Student: The target is a tellurite resistance TerB family protein from Rhodobacterales, possibly a single domain of it: MALFSRLRSGGGAPDTTIARAVLAPAVLTMAADGSVDRAELVQLNNVCGFSPIFGPLGPETVTRLVNEILNDLSKRGPHEVITEAAGKLSPALRETAFCFAMRIAMADGVLDDGEKAALSGTATRLELAPETFGKIVDVVAMMQRPATA

The starting design is a 94-residue minibinder: EREREREERRERIIERFRRRVRRILGDDDDDDDEEVFEELRRFIEELIDKYDLEDLEDFYRFYLDVYFKFRDFPNEVIDRVFELIIEMWPELRQ

Folding the sequences together gives this model.
């Protein structure tokens, strides 16, 4: 194993296929109004740092994946990009992907119409049950309560 | 003539909805009711125009719209508002 790793070590990036698929819904949501909100980008970096999926990859790899997904969205549109991502994910990881998307959308404690549309379309394409969707909204909203609640 | 009857019926249904929401929200501070009522009326009319709740994507978007409209209230209050809208949806949609 170590010998084969050395044969590829000069240019091999880690396989990011699953990580990219998990991240795609969050990137779609972050870009829903045609621009990337700085608060959402900061929250994405923070959340990814604590994730067993993204933590090992590091922030430079996560940033590259974001840019690749944004490029895909510009070329193929949200429906196609999310449907392809869903096809690479187990049902459990589809739930994980939606958690990231909801968490990023709620970075400033509100959702605009573009984010709502992106989240609802994503939930449908990820085939989330309504019960699971509701649980995720509830938990993420609990996480984003202000100190004045 | 026929259109006027439909509008009058819709106004009655929305007024029933408004009264029930007020009970859920703890309704004793009512001097500003006209502004709150008009906001709720506009909100429910938008939901009716935008969504078919038998379509799953519409249901999720509807869920987010209602949740975030009432997000300053406790979750049990939000749940009761959802239940009310779902209960009255056939009448509101007519």
């Amino acid at each position: 194993m170590a010998l084969f790793s050395r044969l590829r070590s000069g240019g091999g990036a880690p396989d990011t296929t699953i990580a990219r698929a998990v991240l795609a819904p969050a990137v779609l949501t972050m870009a829903a109004d045609g621009s990337v909100d700085r608060a959402e980008l900061v929250q994405l970096n923070n959340v990814c740092g604590f994730s067993p999926i993204f933590g090992p990859l590091g922030p430079e790899t996560v940033t590259r994946l974001v840019n690749e997904i944004l490029n895909d969205l510009s070329k193929r549109g949200p429906h196609e990009v999310i449907t392809e991502a869903a096809g690479k994910l187990s049902p459990a990881l589809r739930e994980t992907a939606f958690c990231f998307a909801m968490r990023i959308a709620m970075a400033d404690g509100v959702l605009d119409d573009g984010e709502k549309a992106a989240l609802s379309g994503t939930a449908t394409r990820l085939e989330l049950a309504p019960e699971t969707f509701g649980k995720i909204v509830d938990v993420v909203a609990m996480m984003q309560r202000p100190a004045t609640a | 003539e026929r259109e006027r009857e439909r509008e009058e019926r819709r106004e009655r249904i929305i007024e029933r909805f408004r009264r029930r929401v007020r009970r859920i929200l703890g309704d004793d501070d009512d001097d500003d009711d006209e502004e709150v009522f008009e906001e709720l009326r506009r909100f429910i009319e938008e939901l009716i125009d935008k969504y078919d709740l038998e379509d799953l994507e519409d249901f999720y978007r509807f869920y987010l719209d209602v949740y975030f409209k009432f997000r300053d209230f406790p979750n049990e209050v939000i749940d009761r508002v959802f239940e009310l809208i779902i209960e009255m949806w056939p009448e509101l949609r007519q």

Where do they meet?

Tutor: The binder's third helix lies across a mostly helical surface, between the target's Met106 and Ala141. The site mixes nonpolar residues, such as Leu111, Pro130, Phe133 and Val137, with charged ones, such as Lys116, Glu131 and Asp138. Every structure and binding outcome here is computed rather than measured.

Student: With the starting design as the reference, what does Phe68Leu do? The binder's Phe68 rests against the target's Met106 and Leu111.

Tutor: The variant ranks far lower, and no reliable bound arrangement emerges. Leucine is still hydrophobic, but probably lacks the reach and broad face needed to cover that patch.

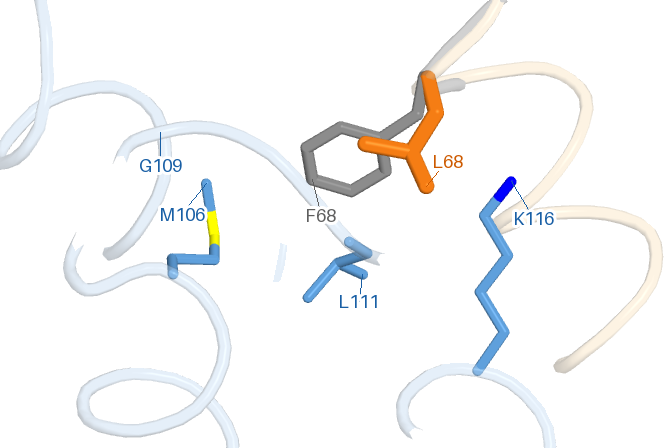
Phe68Leu near the target's Met106 and Leu111, with the old side chain gray, the new one orange and target residues blue. Dashes in these pictures mark polar contacts in a single prediction; the discussion ignores those that don't recur across predictions.

Student: What about Pro90Glu, in the binder's fourth helix? The proline has no consistent contact with the target.

Tutor: Predicted affinity is higher, and this becomes the reference. Glu90 sits near the target's Glu131, a pairing of like charges that cannot explain the gain. However, the binder's Leu56 now meets Thr124, Arg61 meets Lys116, and Ile86 meets Pro130. Removing proline may let the helix settle better.

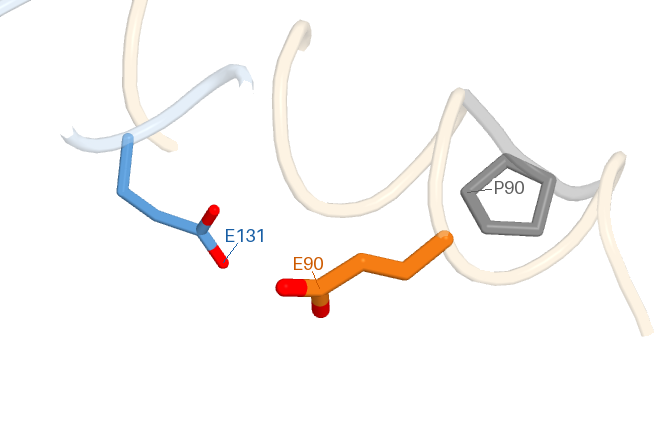
Pro90Glu beside the target's Glu131.

Student: The binder's Tyr63 lies against the target's Phe133 and Gly134. How does Tyr63Asn fare?

Tutor: It is expected to be a much weaker binder. Asn63 reaches only Phe133, while the binder's Leu56 loses Thr124 and Tyr60 loses Pro130. Glycine leaves the target's backbone exposed, and a flat ring probably covers it better than a small amide can.

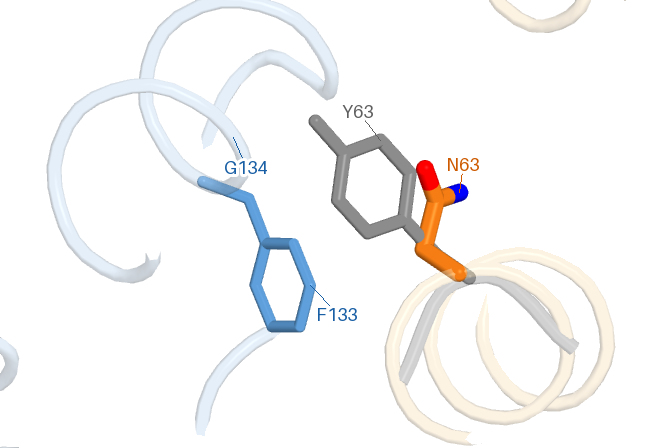
Tyr63Asn with the target's Phe133 and Gly134.

Student: Suppose Phe59Lys, Ile86Arg and Glu90Lys come together. Phe59 touches the target's Pro130, Ile86 touches Pro130 and Glu131, and Glu90 is near Glu131.

Tutor: That variant ranks far lower. Lys59 still meets Pro130, but neither Arg86 nor Lys90 engages the target steadily. The binder's Tyr63 gains a hydrogen bond to Asp138, while Leu56, Glu57 and Tyr60 each lose packing. Losing nonpolar cover around Pro130 may be the cost, though no single replacement can be blamed.

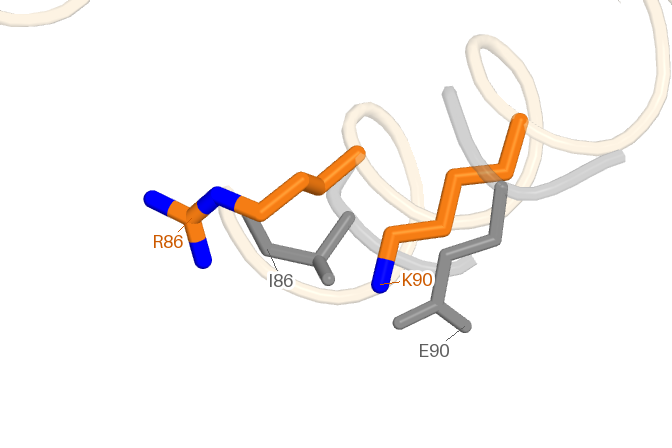
Ile86Arg and Glu90Lys, with no target residue close enough to draw.

Student: And Tyr67Arg? The tyrosine contacts the target's Val137, Asp138 and Ala141, with a hydrogen bond to Asp138.

Tutor: This is predicted to diminish binding sharply, and the complex cannot be modelled with confidence. Arginine could in principle pair with Asp138, but its flexible, charged side chain is probably a poor substitute for a ring over valine and alanine.

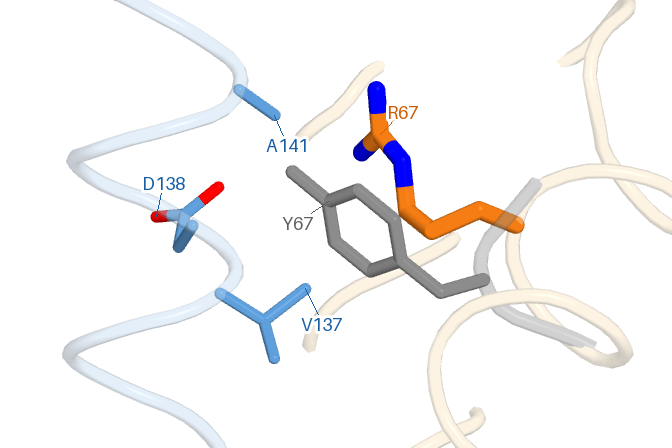
Tyr67Arg with the target's Val137, Asp138 and Ala141.

Student: The binder's Asp65 forms a salt bridge with the target's Lys116. What happens with Asp65Trp?

Tutor: Predicted affinity is far lower, with no dependable placement on the target. Tryptophan removes the negative charge and adds considerable bulk, and either could be responsible.

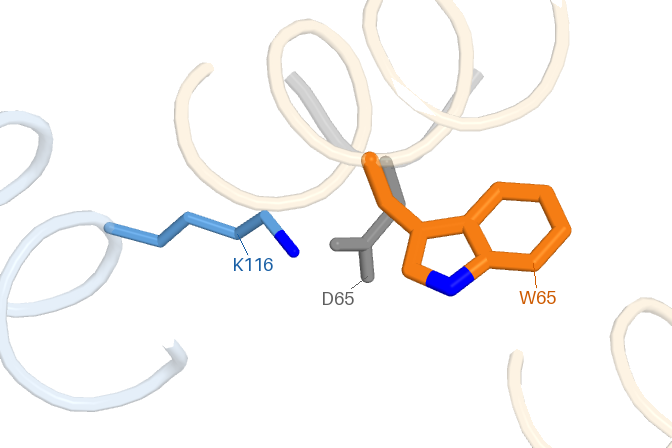
Asp65Trp beside the target's Lys116.

Student: How about Glu57Thr, Arg61Met and Asp65His? Glu57 touches the target's Ser120 and Gly121. Arg61 lies along Lys116, Ala117 and Ser120, with a backbone hydrogen bond to Ser120, and Asp65 pairs with Lys116.

Tutor: The combination ranks far below the reference. Thr57 keeps Ser120 and hydrogen bonds to Thr124, and Met61 preserves the arginine's contacts. His65 only grazes Asp113 and Lys116, and the binder's Arg71 loses its hydrogen bond to Gly109. The missing salt bridge is a plausible cause, although this variant does not isolate it.

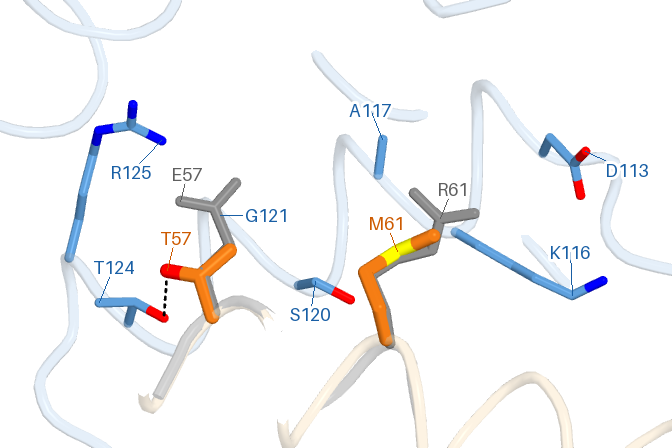
Arg61Met and Glu57Thr near the target's Lys116, Ala117, Ser120, Gly121 and Thr124.

Student: Take Arg61Ala, Tyr67Phe and Arg71Gly. Arg61 and Tyr67 have the contacts already described, and Arg71, in a loop, hydrogen bonds to the backbone of the target's Gly109.

Tutor: Predicted affinity is about the same, so the reference stays. Ala61 just brushes Ser120, and Gly71 has no lasting contact. Phe67 still covers Val137, Asp138 and Ala141, without the hydrogen bond. Unless opposing effects cancel, the ring at 67 matters more than its hydroxyl, and both arginines are dispensable.

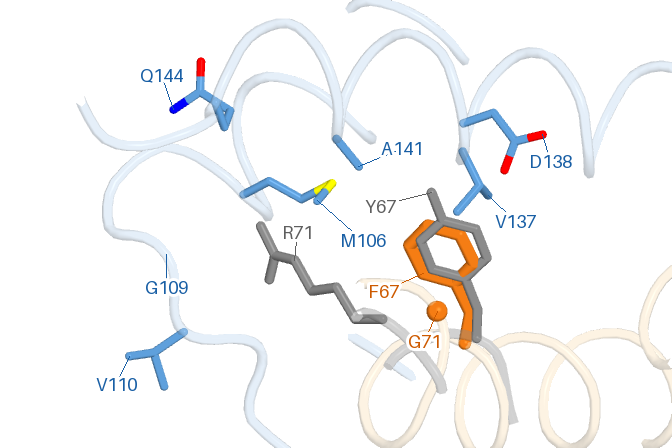
Tyr67Phe and Arg71Gly near the target's Gly109, Val137, Asp138 and Ala141.

Student: What comes of Glu34Arg in the second helix, with Asp79Gln and Arg93Gln in the fourth? None of the old residues holds a steady contact with the target.

Tutor: Together they are predicted to boost binding, and all three carry into the new reference. The new residues also stay clear of the target. Elsewhere, the binder's Glu57 gains contact with Thr124, and Arg61 trades packing against Ser120 for a salt bridge with Asp113. The effect appears indirect, and the contacts do not reveal which replacement matters.

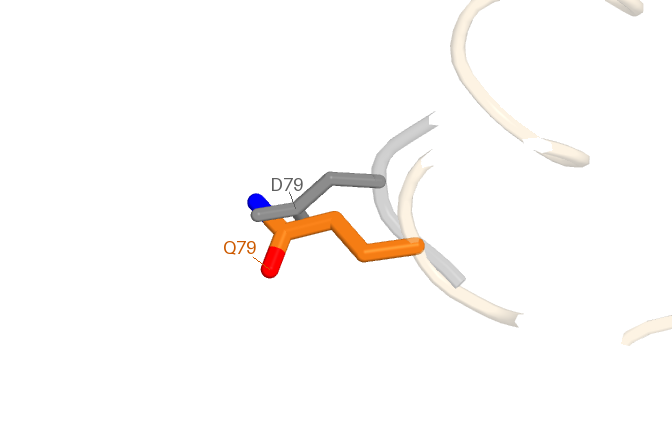
Asp79Gln, with no target residue within drawing range.

Student: Does Asp31Glu change anything? Asp31, in the binder's second helix, makes no regular target contact.

Tutor: The variant ranks about level with the reference and is not kept. Glu31 likewise stays off the target and retains the charge, so the interface probably feels little difference.

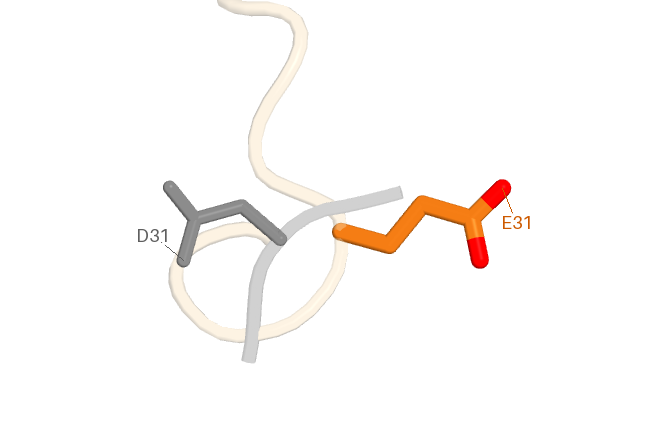
Asp31Glu, with no target residue near enough to show.

Student: The binder's Trp89 leans on the target's Pro130. What about Trp89Gly?

Tutor: This is expected to be a stronger binder, and it becomes the reference. Gly89 hardly reaches Pro130, but the binder's Ile86 gains contact with Glu131 and Gly134, and Glu90 with Pro130. Meanwhile Leu56 loses Thr124, Tyr60 loses Pro130, and Tyr67 loses packing against Asp138. Glycine usually destabilizes helices, but removing the bulky indole may let this one approach the target more closely.

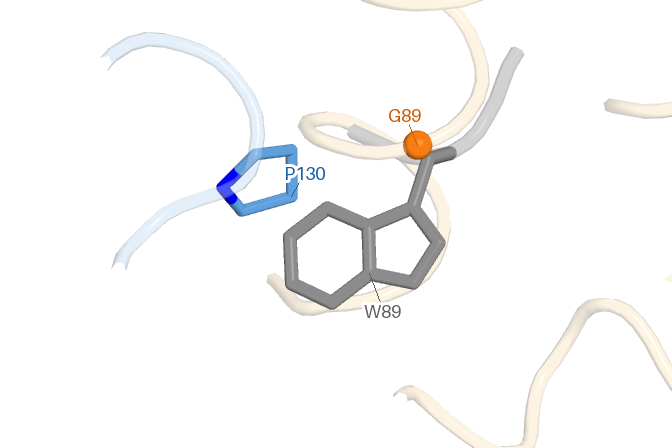
Trp89Gly beside the target's Pro130.

Student: And Glu83Gln, where the binder's glutamate has no persistent partner on the target?

Tutor: Predicted affinity is essentially unchanged, and the reference stands. Gln83 finds no partner either, suggesting that this charge contributes little.

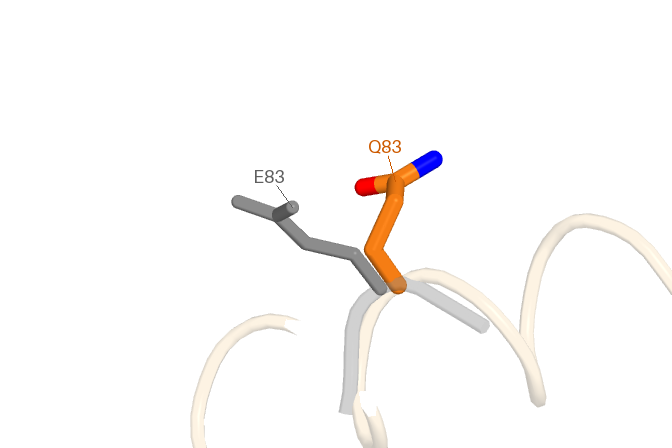
Glu83Gln, with no target residue close enough to include.

Student: Consider Leu56Gln, Phe68Met and Pro74Val. Leu56 touches the target's Pro130, Phe68 touches Met106, Leu111 and Val137, and Pro74 sits in a loop without stable target contact.

Tutor: That set ranks lower. Gln56 meets Thr124 and hydrogen bonds to the backbone of Leu128, while Val74 stays away. Met68 keeps Met106 and Leu111 but exchanges Val137 for Val110. The binder's Tyr67 regains packing against Asp138, but Ile86 loses Gly134 and Glu90 loses a hydrogen bond to Glu131's backbone. A preference for a ring at 68 fits both this and Phe68Leu, though the other replacements may contribute.

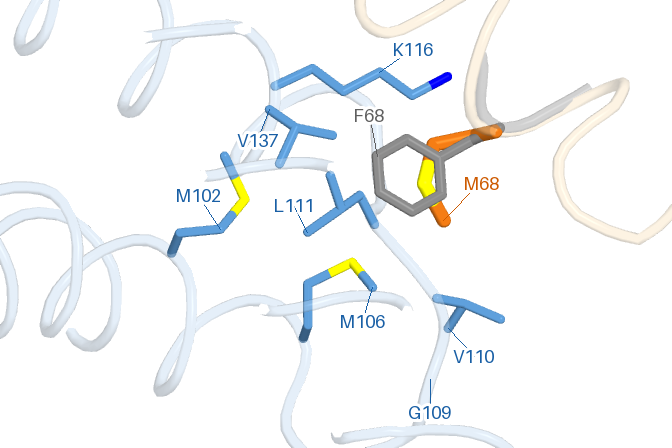
Phe68Met among the target's Met106, Val110, Leu111 and Val137.

Student: The binder's Tyr63 now covers the target's Phe133, Gly134 and Val137. How does Tyr63Arg compare?

Tutor: Its predicted affinity is much lower. Arg63 keeps Phe133 and Gly134, hydrogen bonds to Gly134's backbone and forms a salt bridge with Asp138, but loses Val137. The binder's Glu57, Tyr60 and Arg61 also shift their contacts around Ser120, Gly121 and Thr124. As with asparagine, polar chemistry apparently cannot make up for the ring.

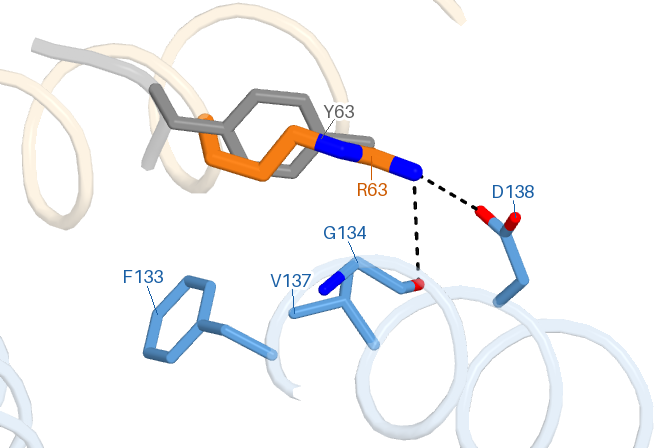
Tyr63Arg with the target's Phe133, Gly134, Val137 and Asp138.

Student: What about Glu57Gln, Asp65Asn and Glu90Phe? Glu57 touches the target's Ser120, Gly121 and Thr124, and Asp65 pairs with Lys116. Glu90 touches Pro130 and Glu131, hydrogen bonding to the latter's backbone.

Tutor: They are predicted to diminish binding, so the reference stays. Gln57 keeps the glutamate's contacts, Asn65 reduces the salt bridge to a hydrogen bond, and Phe90 only skims Pro130. The changes at 65 and 90 are the likelier causes, but cannot be separated.

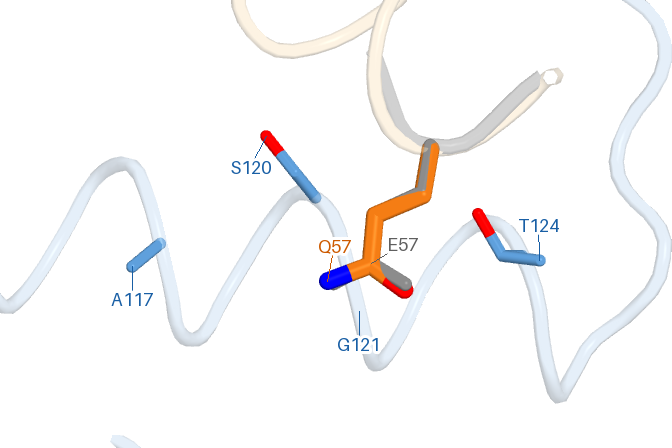
Glu57Gln with the target's Ala117, Ser120, Gly121 and Thr124.

Student: Which design is best overall?

Tutor: The one carrying Glu34Arg, Asp79Gln, Trp89Gly, Pro90Glu and Arg93Gln. It ranks far higher than the start, and its interface is confidently predicted. Its sequence is: EREREREERRERIIERFRRRVRRILGDDDDDDDREVFEELRRFIEELIDKYDLEDLEDFYRFYLDVYFKFRDFPNEVIQRVFELIIEMGEELQQ

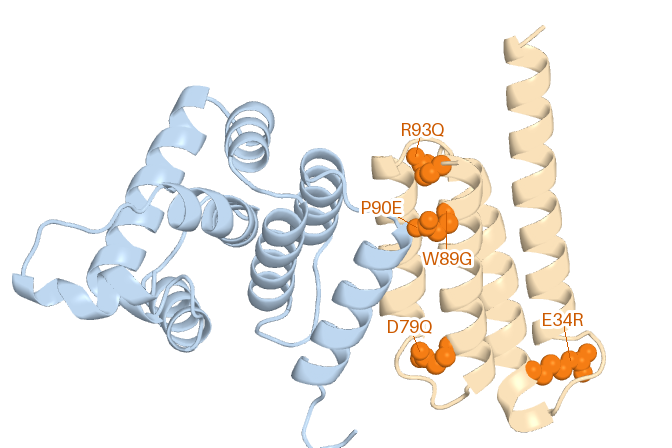
The final complex, with the target pale blue, the binder pale orange and side chains that differ from the start as orange spheres.

Student: So what does this target want from a binder?

Tutor: The predictions favor an aromatic face on the binder's third helix: Tyr63 over the target's Phe133, Gly134 and Val137, tyrosine or probably phenylalanine at 67 over Val137 and Ala141, and Phe68 against Met106 and Leu111. They also favor Asp65 opposite Lys116, since every variant lacking it ranks lower. The binder's Tyr60 and Leu64 contact Phe133 too, but their alternatives are untested.

In the fourth helix, the predictions favor glycine over tryptophan at 89 and glutamate over proline at 90, with Ile86 and Glu90 lying against the target's Pro130 and Glu131. They argue against shrinking the third helix's rings or trading them for charged side chains, even when a salt bridge is on offer.